# Mutational analysis of a minibinder against ribosomal protein L25

The target was protein L25 of *Buchnera aphidicola*, a component of the 50S ribosomal subunit. Its modelled binding site comprised an exposed strand, the loop following it and neighbouring helices.

Target sequence: MIKLQAIYRNKLGTNNSRYFRNFDKKIPAIIYGKKFLEKELFILLDHNIIFNLQKEKNFFSNNFLIKLKNKSFFSILQDIQFHVFKPIILHIDFLCIK

Starting 90-residue minibinder: MTLKEFLERSVKRLREEEGLEVELIEINPDPEHEGYTVIVRISSEEDKRNNRSFSNIIKVGGIEYQRDVHLIKDEKGEEVFKTIVRRIPQ

The two are predicted to dock like this:
Amino acid sequence: MIKLQAIYRNKLGTNNSRYFRNFDKKIPAIIYGKKFLEKELFILLDHNIIFNLQKEKNFFSNNFLIKLKNKSFFSILQDIQFHVFKPIILHIDFLCIK
Amino acid sequence: MTLKEFLERSVKRLREEEGLEVELIEINPDPEHEGYTVIVRISSEEDKRNNRSFSNIIKVGGIEYQRDVHLIKDEKGEEVFKTIVRRIPQ
Repeated sequence: MIKLQAIYRNKLGTNNSRYFRNFDKKIPAIIYGKKFLEKELFILLDHNIIFNLQKEKNFFSNNFLIKLKNKSFFSILQDIQFHVFKPIILHIDFLCIK
Repeated sequence: MTLKEFLERSVKRLREEEGLEVELIEINPDPEHEGYTVIVRISSEEDKRNNRSFSNIIKVGGIEYQRDVHLIKDEKGEEVFKTIVRRIPQ
């Protein structure tokens, strides 16, 4: 199980996502799962932390505990999007499973 | 979403979010594997110099794919990025 520290973000358009990746070194991500969440959660993750973790053999099959302030969301990795021709993570989708 | 939609969205995201001059040339099913070949052209000579080839794993809809990226020359001698995405056998 991998523990991740995240922060909430607004569901804003293209400009905010580019800002977070370029200036704050954050990855925009989303947590969804209608069984356990009333609505999608829009979050930010540290790019360097995730980039180093994804090099580990079990990253893609692991479970994730995503911490947001006083709440935690137990999730699995559904989608991870990389830049088309650079080794840069653009976006991550998590499915909340409990 | 489907793998094809994910790949098309990736190119669109680069154009719209990053403001890159990127053109999707083709996206075709792989004849031998569950996957796609994607060809894009970019204008940036610096990016072509710095990103000639690499490989990684991506995940789409809970399914893992091997992604191999190569800088190649097309029929006219112009450099394009060819990305091969193939499902990893379980």

The target strand ran from Leu77 to Phe82 and the loop from His83 to Pro87, with Arg21 and Phe60 on the flanks. The binder's first helix and third strand lay against this segment, and several of its side chains surrounded target Phe85. All structures and effects on binding were computed estimates, untested by experiment. Each trial mutated the parent sequence, meaning the best binder so far, and mutations were carried forward only where stated.

1. The first trial changed arginine 13 to valine and arginine 67 to leucine. Arg13 had hydrogen-bonded to target Gln81 and touched His91, while Arg67 had bonded to the target backbone at His83 and Val84. The variant was expected to bind less tightly than the parent sequence. It could not be placed reliably, although neither new side chain could have supplied those hydrogen bonds.

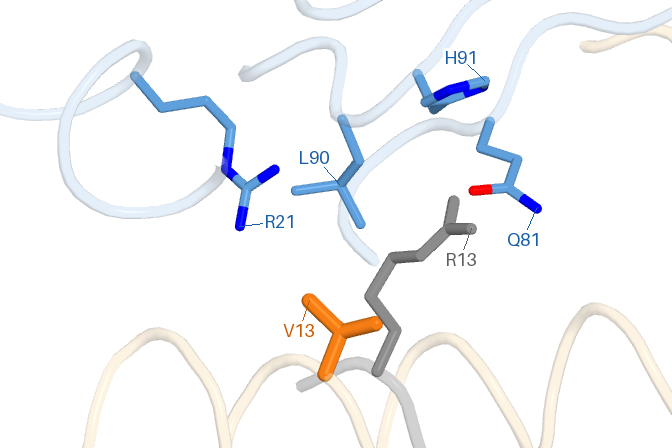
Arginine 13 (old side chain, gray) to valine (new, orange), with target Arg21, Gln81, Leu90 and His91 (blue). The close-ups each come from a single predicted structure, whose polar contacts are dashed; the discussion ignores those that don't recur across predictions.

2. Mutation of phenylalanine 81 to histidine altered a fifth-strand ring that rested against target Phe85. The variant probably bound far less strongly, according to the prediction. No dependable complex emerged, but a more polar ring may have suited Phe85 poorly in this particular parent sequence.

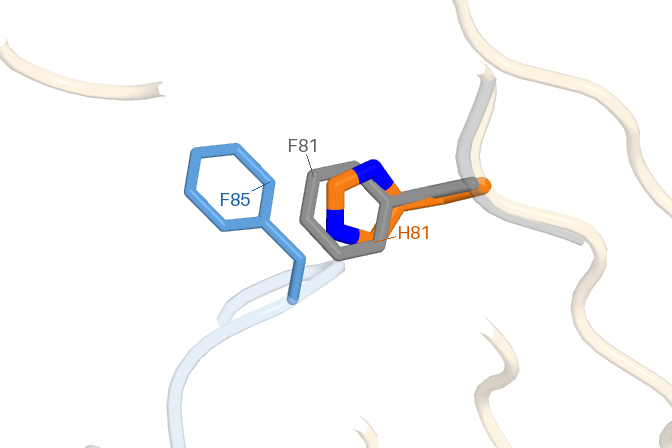
Phenylalanine 81 to histidine, overlaid on the parent pose, with target Phe85.

3. Mutation of valine 60 to serine affected a third-strand residue that only grazed target Gln78 and Asp79. Relative to the parent sequence, it gave a far better predicted binder and was retained. Ser60 touched the same pair just as lightly, but the binder's first helix gained contacts from Phe6 and Arg9 to target Gln81, and from Leu14 to target Leu90. A small, neutral hydroxyl group perhaps suited the polar surroundings and let the helix settle.

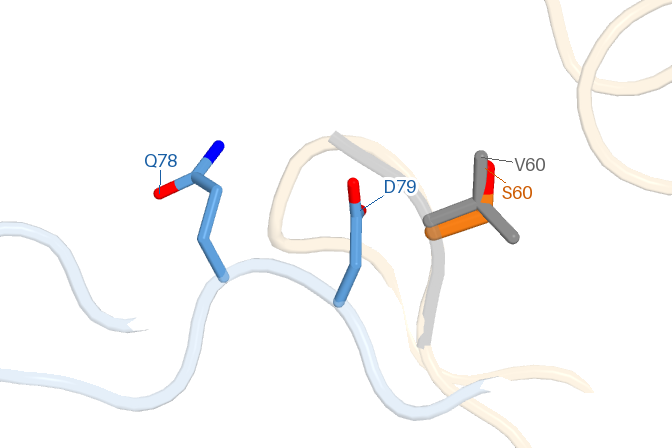
Valine 60 to serine, with target Gln78 and Asp79.

4. Leucine 14 to tryptophan was combined with glycine 62 to tyrosine. Leu14 had lain against target His83, Val84 and Leu90, and the loop residue Gly62 had shared a backbone hydrogen bond with target Gln78. Predicted recognition was much poorer than in the parent sequence. The binding geometry was uncertain, leaving crowding by tryptophan and strain in the loop as possible causes.

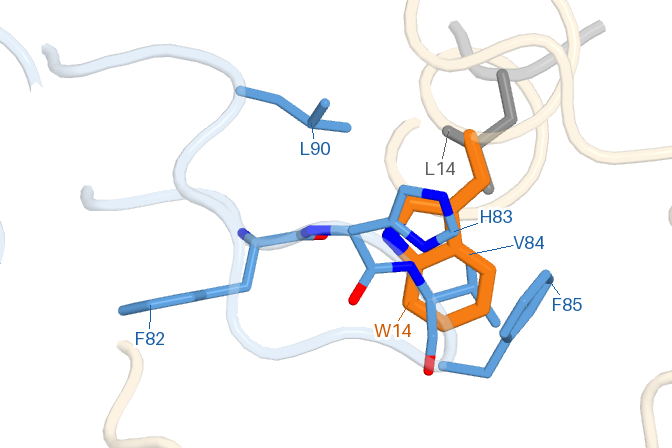
Leucine 14 to tryptophan, overlaid on the parent pose, with target Phe82 to Phe85 and Leu90.

5. Mutation of serine 10 to glutamate replaced a first-helix residue hydrogen-bonded to target Gln81. In this binder, it was a large setback for computed binding. No trustworthy arrangement was obtained; the longer, charged side chain may not have fitted where the helix approached Gln81.

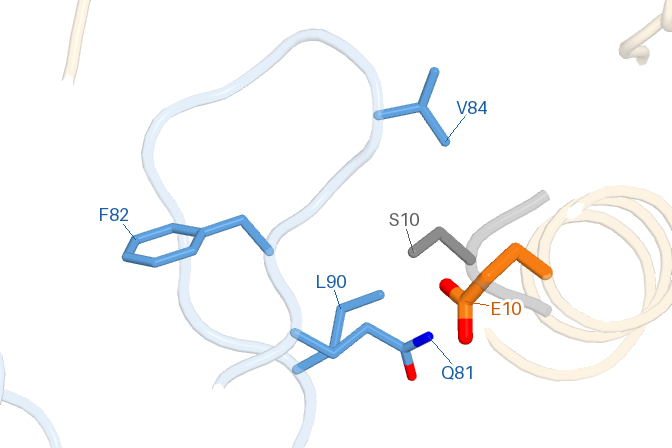
Serine 10 to glutamate, overlaid on the parent pose, with target Gln81, Phe82, Val84 and Leu90.

6. This trial changed lysine 59 to tyrosine and phenylalanine 81 to tyrosine. Lys59, in the third strand, had hydrogen-bonded to the target backbone at Phe60, Leu77 and Ile80, and Phe81 had touched target Phe85. The variant was expected to bind less tightly than the parent sequence. Tyr81 still met Phe85, and Tyr59 lay against Phe60 and Leu77, but the bonds to Leu77 and Ile80 disappeared, plausibly contributing to the decline.

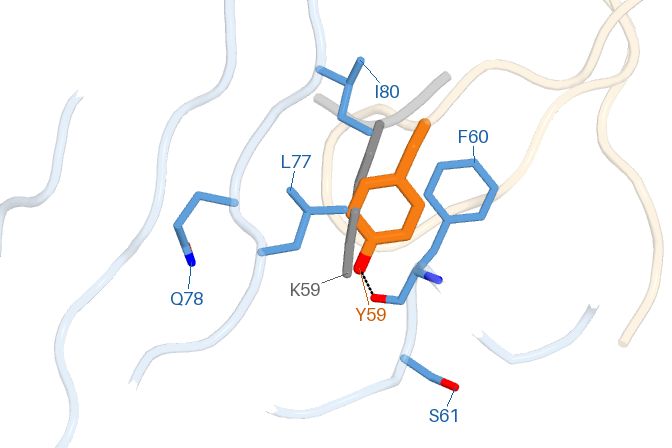
Lysine 59 to tyrosine, with target Phe60, Ser61, Leu77, Gln78 and Ile80.

7. Lysine 59 to threonine was paired with glycine 61 to arginine. Lys59 had made the bonds just described, and the Gly61 backbone had bonded to target Gln78 and Asp79. On the prediction, the variant probably bound much less strongly. Thr59 merely touched target Phe60 and Arg61 found no stable partner, suggesting that the hydrogen-bond network along the target strand had come apart.

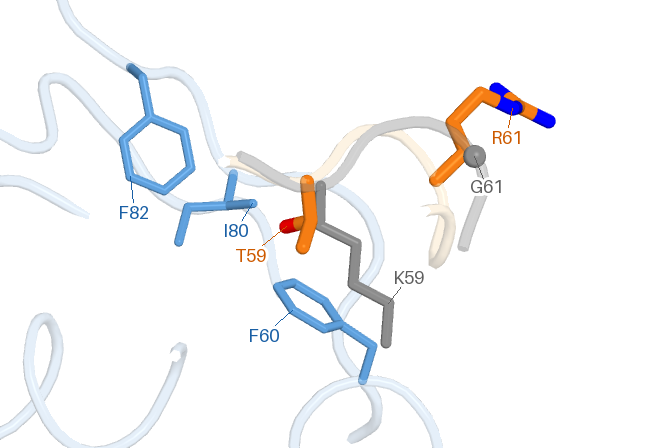
Lysine 59 to threonine and glycine 61 to arginine, with the parent overlaid on the new pose beside target Phe60, Ile80 and Phe82.

8. The mutations were phenylalanine 54 to isoleucine and glycine 61 to leucine. Phe54 had covered target Phe85, Lys86 and Pro87, while Gly61 had bonded to target Gln78 and Asp79. Relative to the parent sequence, the pair made a far poorer predicted binder. Its contacts could not be assigned. As in trial 7, the loop may have needed glycine's flexibility, although neither trial isolated that mutation.

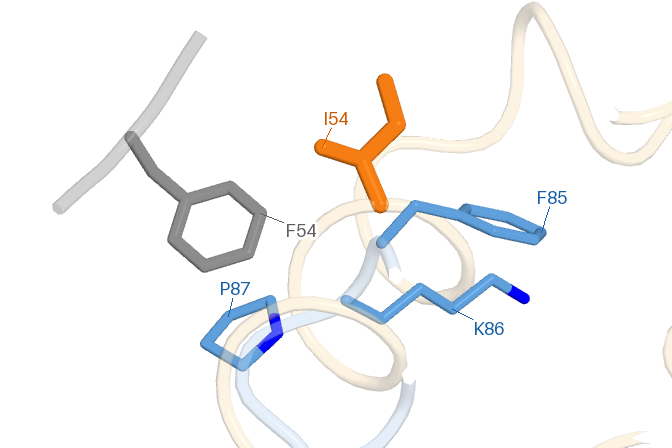
Phenylalanine 54 to isoleucine, overlaid on the parent pose, with target Phe85, Lys86 and Pro87.

9. This trial combined glutamate 18 to aspartate, arginine 67 to glutamine and phenylalanine 81 to histidine. On the target, Glu18 had engaged Arg21 and Asn22, Arg67 the loop backbone, and Phe81 the ring of Phe85. Predicted recognition improved over the parent sequence, and all three mutations were kept. Asp18 preserved the salt bridge to Arg21 and added packing and a backbone hydrogen bond with target Arg18, whereas Gln67 scarcely reached the target. Binder Leu14, Leu20 and Val22 joined His81 around Phe85. This repacking may explain why histidine was tolerated here, unlike in trial 2, but no single mutation could be credited.

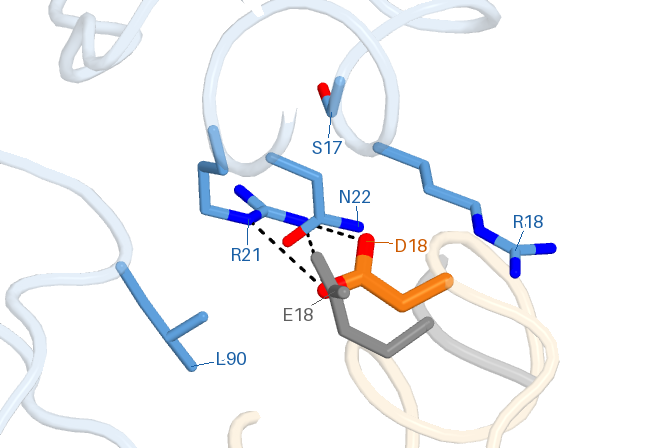
Glutamate 18 to aspartate, with target Ser17, Arg18, Arg21, Asn22 and Leu90.

10. Aspartate 18 to glutamate was tested with phenylalanine 54 to leucine. Asp18 had engaged target Arg18 and Arg21, and Phe54 had covered target Phe85 to Pro87. In this binder, the pair was roughly neutral for computed binding. Glu18 kept only the Arg21 salt bridge and Leu54 covered the same loop residues, so the essential interactions apparently survived.

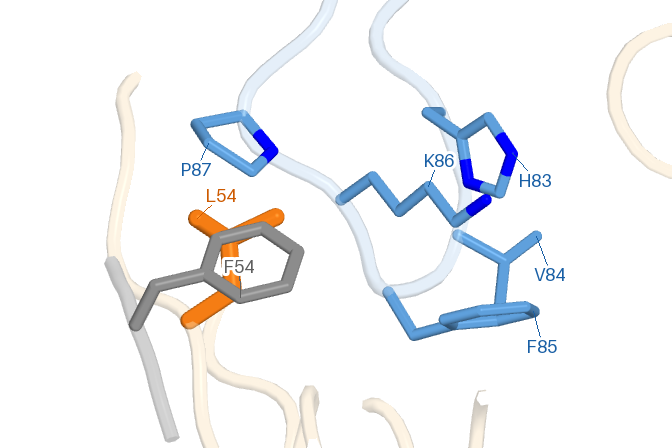
Phenylalanine 54 to leucine, with target His83 to Pro87.

11. Phenylalanine 6 to leucine accompanied phenylalanine 54 to tryptophan. Phe6, in the first helix, had rested on target Asp79 and Gln81, and Phe54 on the target loop. The variant was expected to bind about as well as the parent sequence. Leu6 kept the packing but lost a backbone hydrogen bond to Gln81, while Trp54 additionally reached target Phe82. Either both positions tolerated other hydrophobic residues or the effects cancelled.

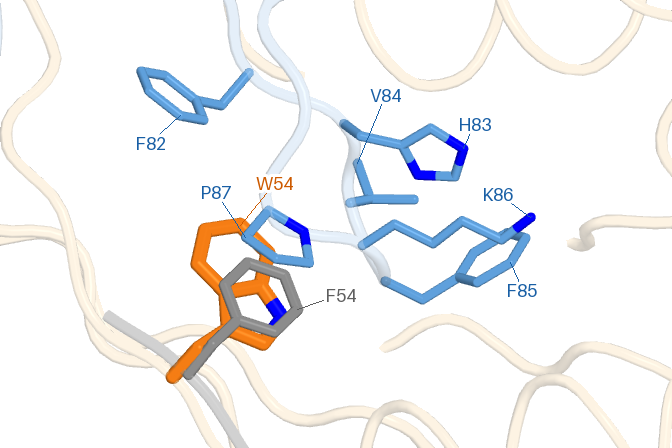
Phenylalanine 54 to tryptophan, with target Phe82 to Pro87.

12. Mutation of isoleucine 58 to glutamine altered a third-strand contact with target Phe82. The variant probably bound less strongly, as modelled. Gln58 touched target Gln81 and Phe82 and hydrogen-bonded to the latter's backbone, but binder Phe6 lost its contact with target Asp79 and its bond to Gln81. The new hydrogen bond seemingly did not repay the loss of a hydrophobic, strand-favoring residue.

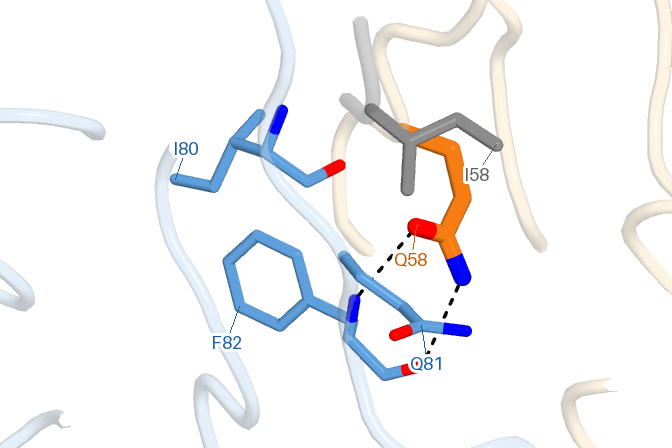
Isoleucine 58 to glutamine, with target Ile80, Gln81 and Phe82.

13. Leucine 20 to aspartate and isoleucine 58 to valine changed residues that had touched target Phe85 and Phe82, respectively. Relative to the parent sequence, they made a poorer predicted binder. Val58 still met Phe82, but Asp20 had no lasting partner and binder Phe6 lost its hold on target Asp79 and Gln81. Both a charge near Phe85 and a smaller residue at position 58 could have contributed.

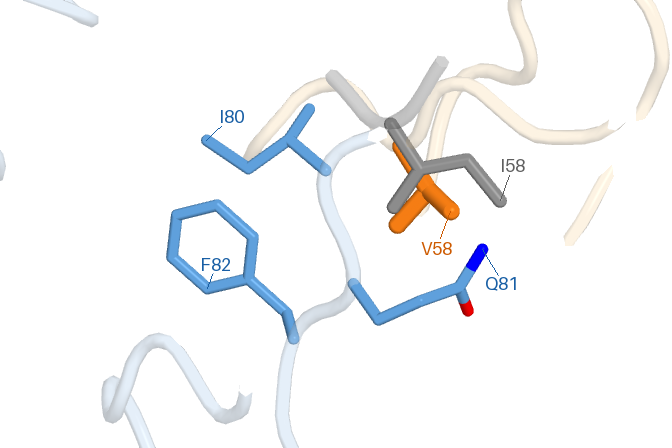
Isoleucine 58 to valine, with target Ile80, Gln81 and Phe82.

14. This trial changed arginine 13 to glutamate, phenylalanine 54 to tyrosine and serine 60 to valine. On the target, Arg13 had engaged Gln81 and His91, Phe54 the loop, and Ser60, faintly, Gln78 and Asp79. Predicted recognition was far poorer than in the parent sequence. Tyr54 added hydrogen bonds to the loop backbone, but Glu13 hardly reached Gln81 and Val60 remained peripheral. Losing arginine and reversing trial 3 probably outweighed any gain.

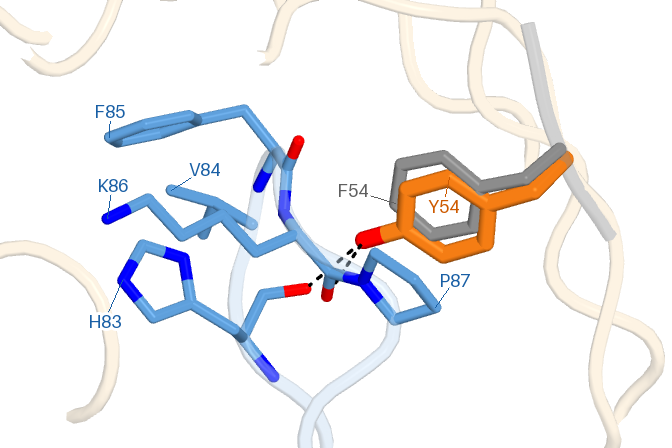
Phenylalanine 54 to tyrosine, with target His83 to Pro87.

15. Arginine 13 to isoleucine was combined with serine 60 to aspartate. Arg13 had bonded to target Gln81, and Ser60 had bordered target Gln78 and Asp79. In this binder, the pair was a major setback for computed binding. Ile13 only brushed target Arg21 and Gln81, and Asp60 brought a negative charge close to Asp79. The missing hydrogen bond and the repulsion were both plausible causes.

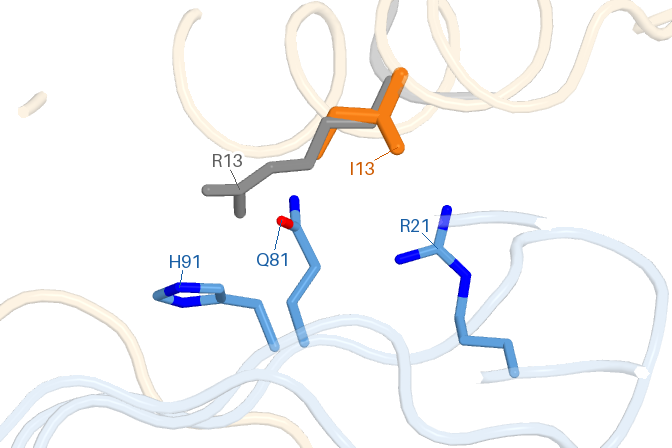
Arginine 13 to isoleucine, with target Arg21, Gln81 and His91.

16. The mutations were serine 10 to threonine, asparagine 51 to isoleucine and asparagine 56 to phenylalanine. On the target, Ser10 had bonded to Gln81, Asn51 had touched Phe85 and Lys86, and Asn56 had met Phe82. The variant was expected to bind far less tightly than the parent sequence. Ile51 lost Phe85, yet Thr10 kept its bond and Phe56 added target Phe51 and Pro87. The contacts did not explain so large a decline.

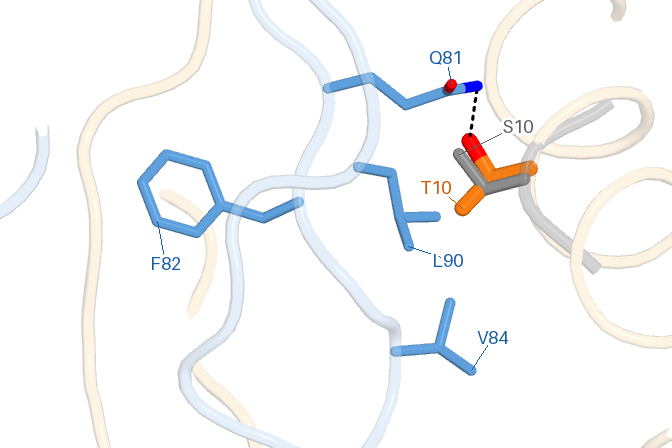
Serine 10 to threonine, with target Gln81, Phe82, Val84 and Leu90.

17. Leucine 14 to glutamine was paired with aspartate 47 to tyrosine. Leu14 had contacted target His83, Phe85 and Leu90, while Asp47, in the second helix, had touched Phe85 and formed a salt bridge with target Lys86. By the prediction, the variant probably bound less strongly. Gln14 hydrogen-bonded to His83 but left Phe85, which Tyr47 only skimmed. Thinner packing and the missing salt bridge may both have mattered.

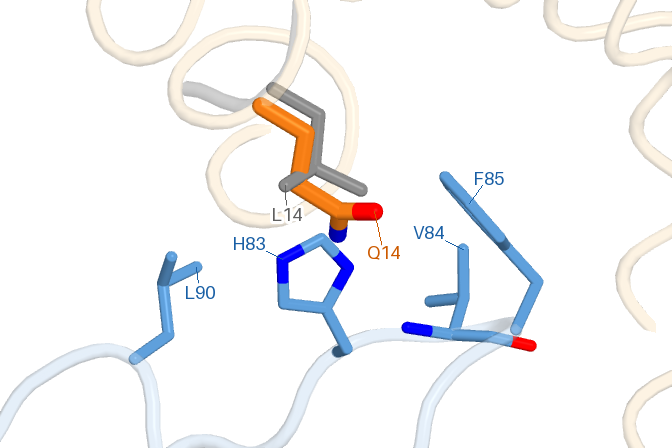
Leucine 14 to glutamine, with target His83, Val84, Phe85 and Leu90.

18. Mutation of lysine 59 to tryptophan replaced a residue that lay along target Leu77 to Asp79 and bonded to the target backbone. Relative to the parent sequence, it made a much poorer predicted binder. No reliable orientation was found. Together with trials 6 and 7, this suggested a need for lysine's slender chain and terminal amine.

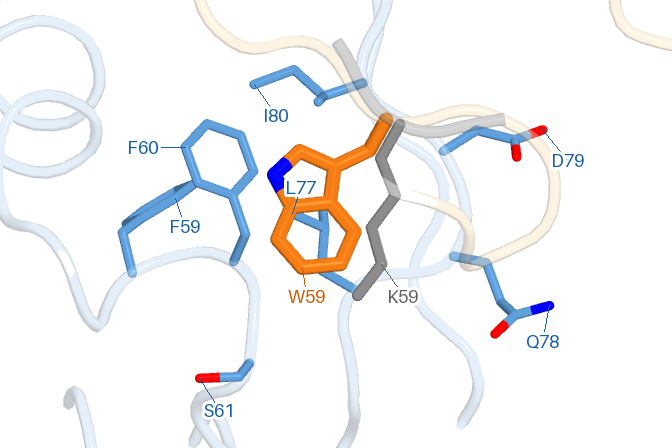
Lysine 59 to tryptophan, overlaid on the parent pose, with target Phe59 to Ser61 and Leu77 to Ile80.

19. Phenylalanine 54 to leucine was combined with glutamate 64 to leucine. Phe54 had covered target Phe85 to Pro87, and Glu64, in the fourth strand, had rested on target Phe60. Predicted recognition improved over the parent sequence, and both mutations were kept. Each leucine retained its predecessor's partners. A nonpolar neighbour plausibly suited Phe60 better than a carboxylate, and Leu54 had been part of a neutral pair in trial 10, but neither mutation was tested alone.

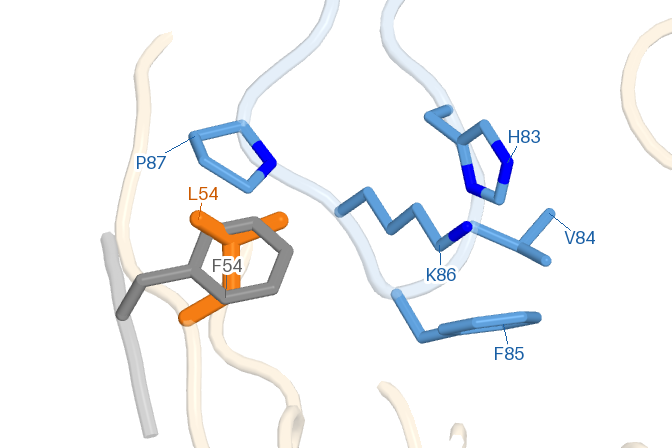
Phenylalanine 54 to leucine, with target His83 to Pro87.

The best design, from trial 19, differed from the start at Asp18, Leu54, Ser60, Leu64, Gln67 and His81. It was predicted to bind far better than the starting design, through a confidently modelled interface.

Final sequence: MTLKEFLERSVKRLREEDGLEVELIEINPDPEHEGYTVIVRISSEEDKRNNRSLSNIIKSGGILYQQDVHLIKDEKGEEVHKTIVRRIPQ

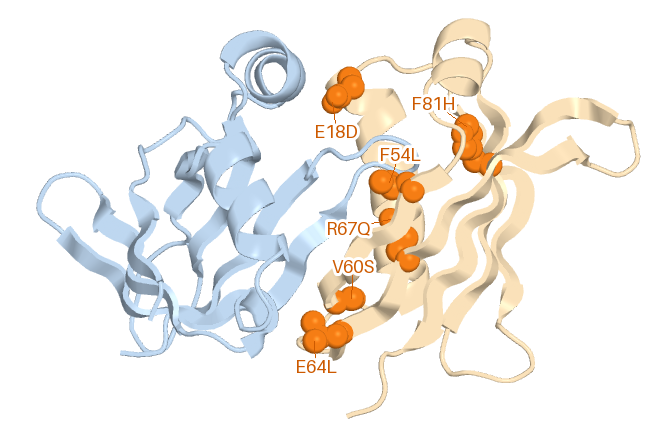
The final complex, with the target pale blue, the binder pale orange and side chains differing from the start as orange spheres.

Overall, the predictions favored a binder that hydrogen-bonded along the target strand through Lys59 and the backbones of Gly61 and Gly62, with a small, neutral serine at position 60. In the first helix, they favored Ser10 and Arg13 against target Gln81, Leu14 against target His83 and Leu90, and an acidic residue at position 18 facing target Arg21. Hydrophobic binder residues appeared to suit the target's aromatic rings: Leu64 at Phe60, Ile58 at Phe82, and Leu20 and position 54 at Phe85, with binder Asp47 pairing with the adjacent Lys86. Position 54 accommodated leucine, phenylalanine or tryptophan.

The predictions disfavored replacing binder Lys59, placing glutamate at position 10 or glutamine at position 58, and introducing His81 alone into the starting design. With less certainty, because the mutations came in combination, they also disfavored bulky replacements for the loop glycines, loss of Arg13, and acidic residues at binder positions 20 and 60.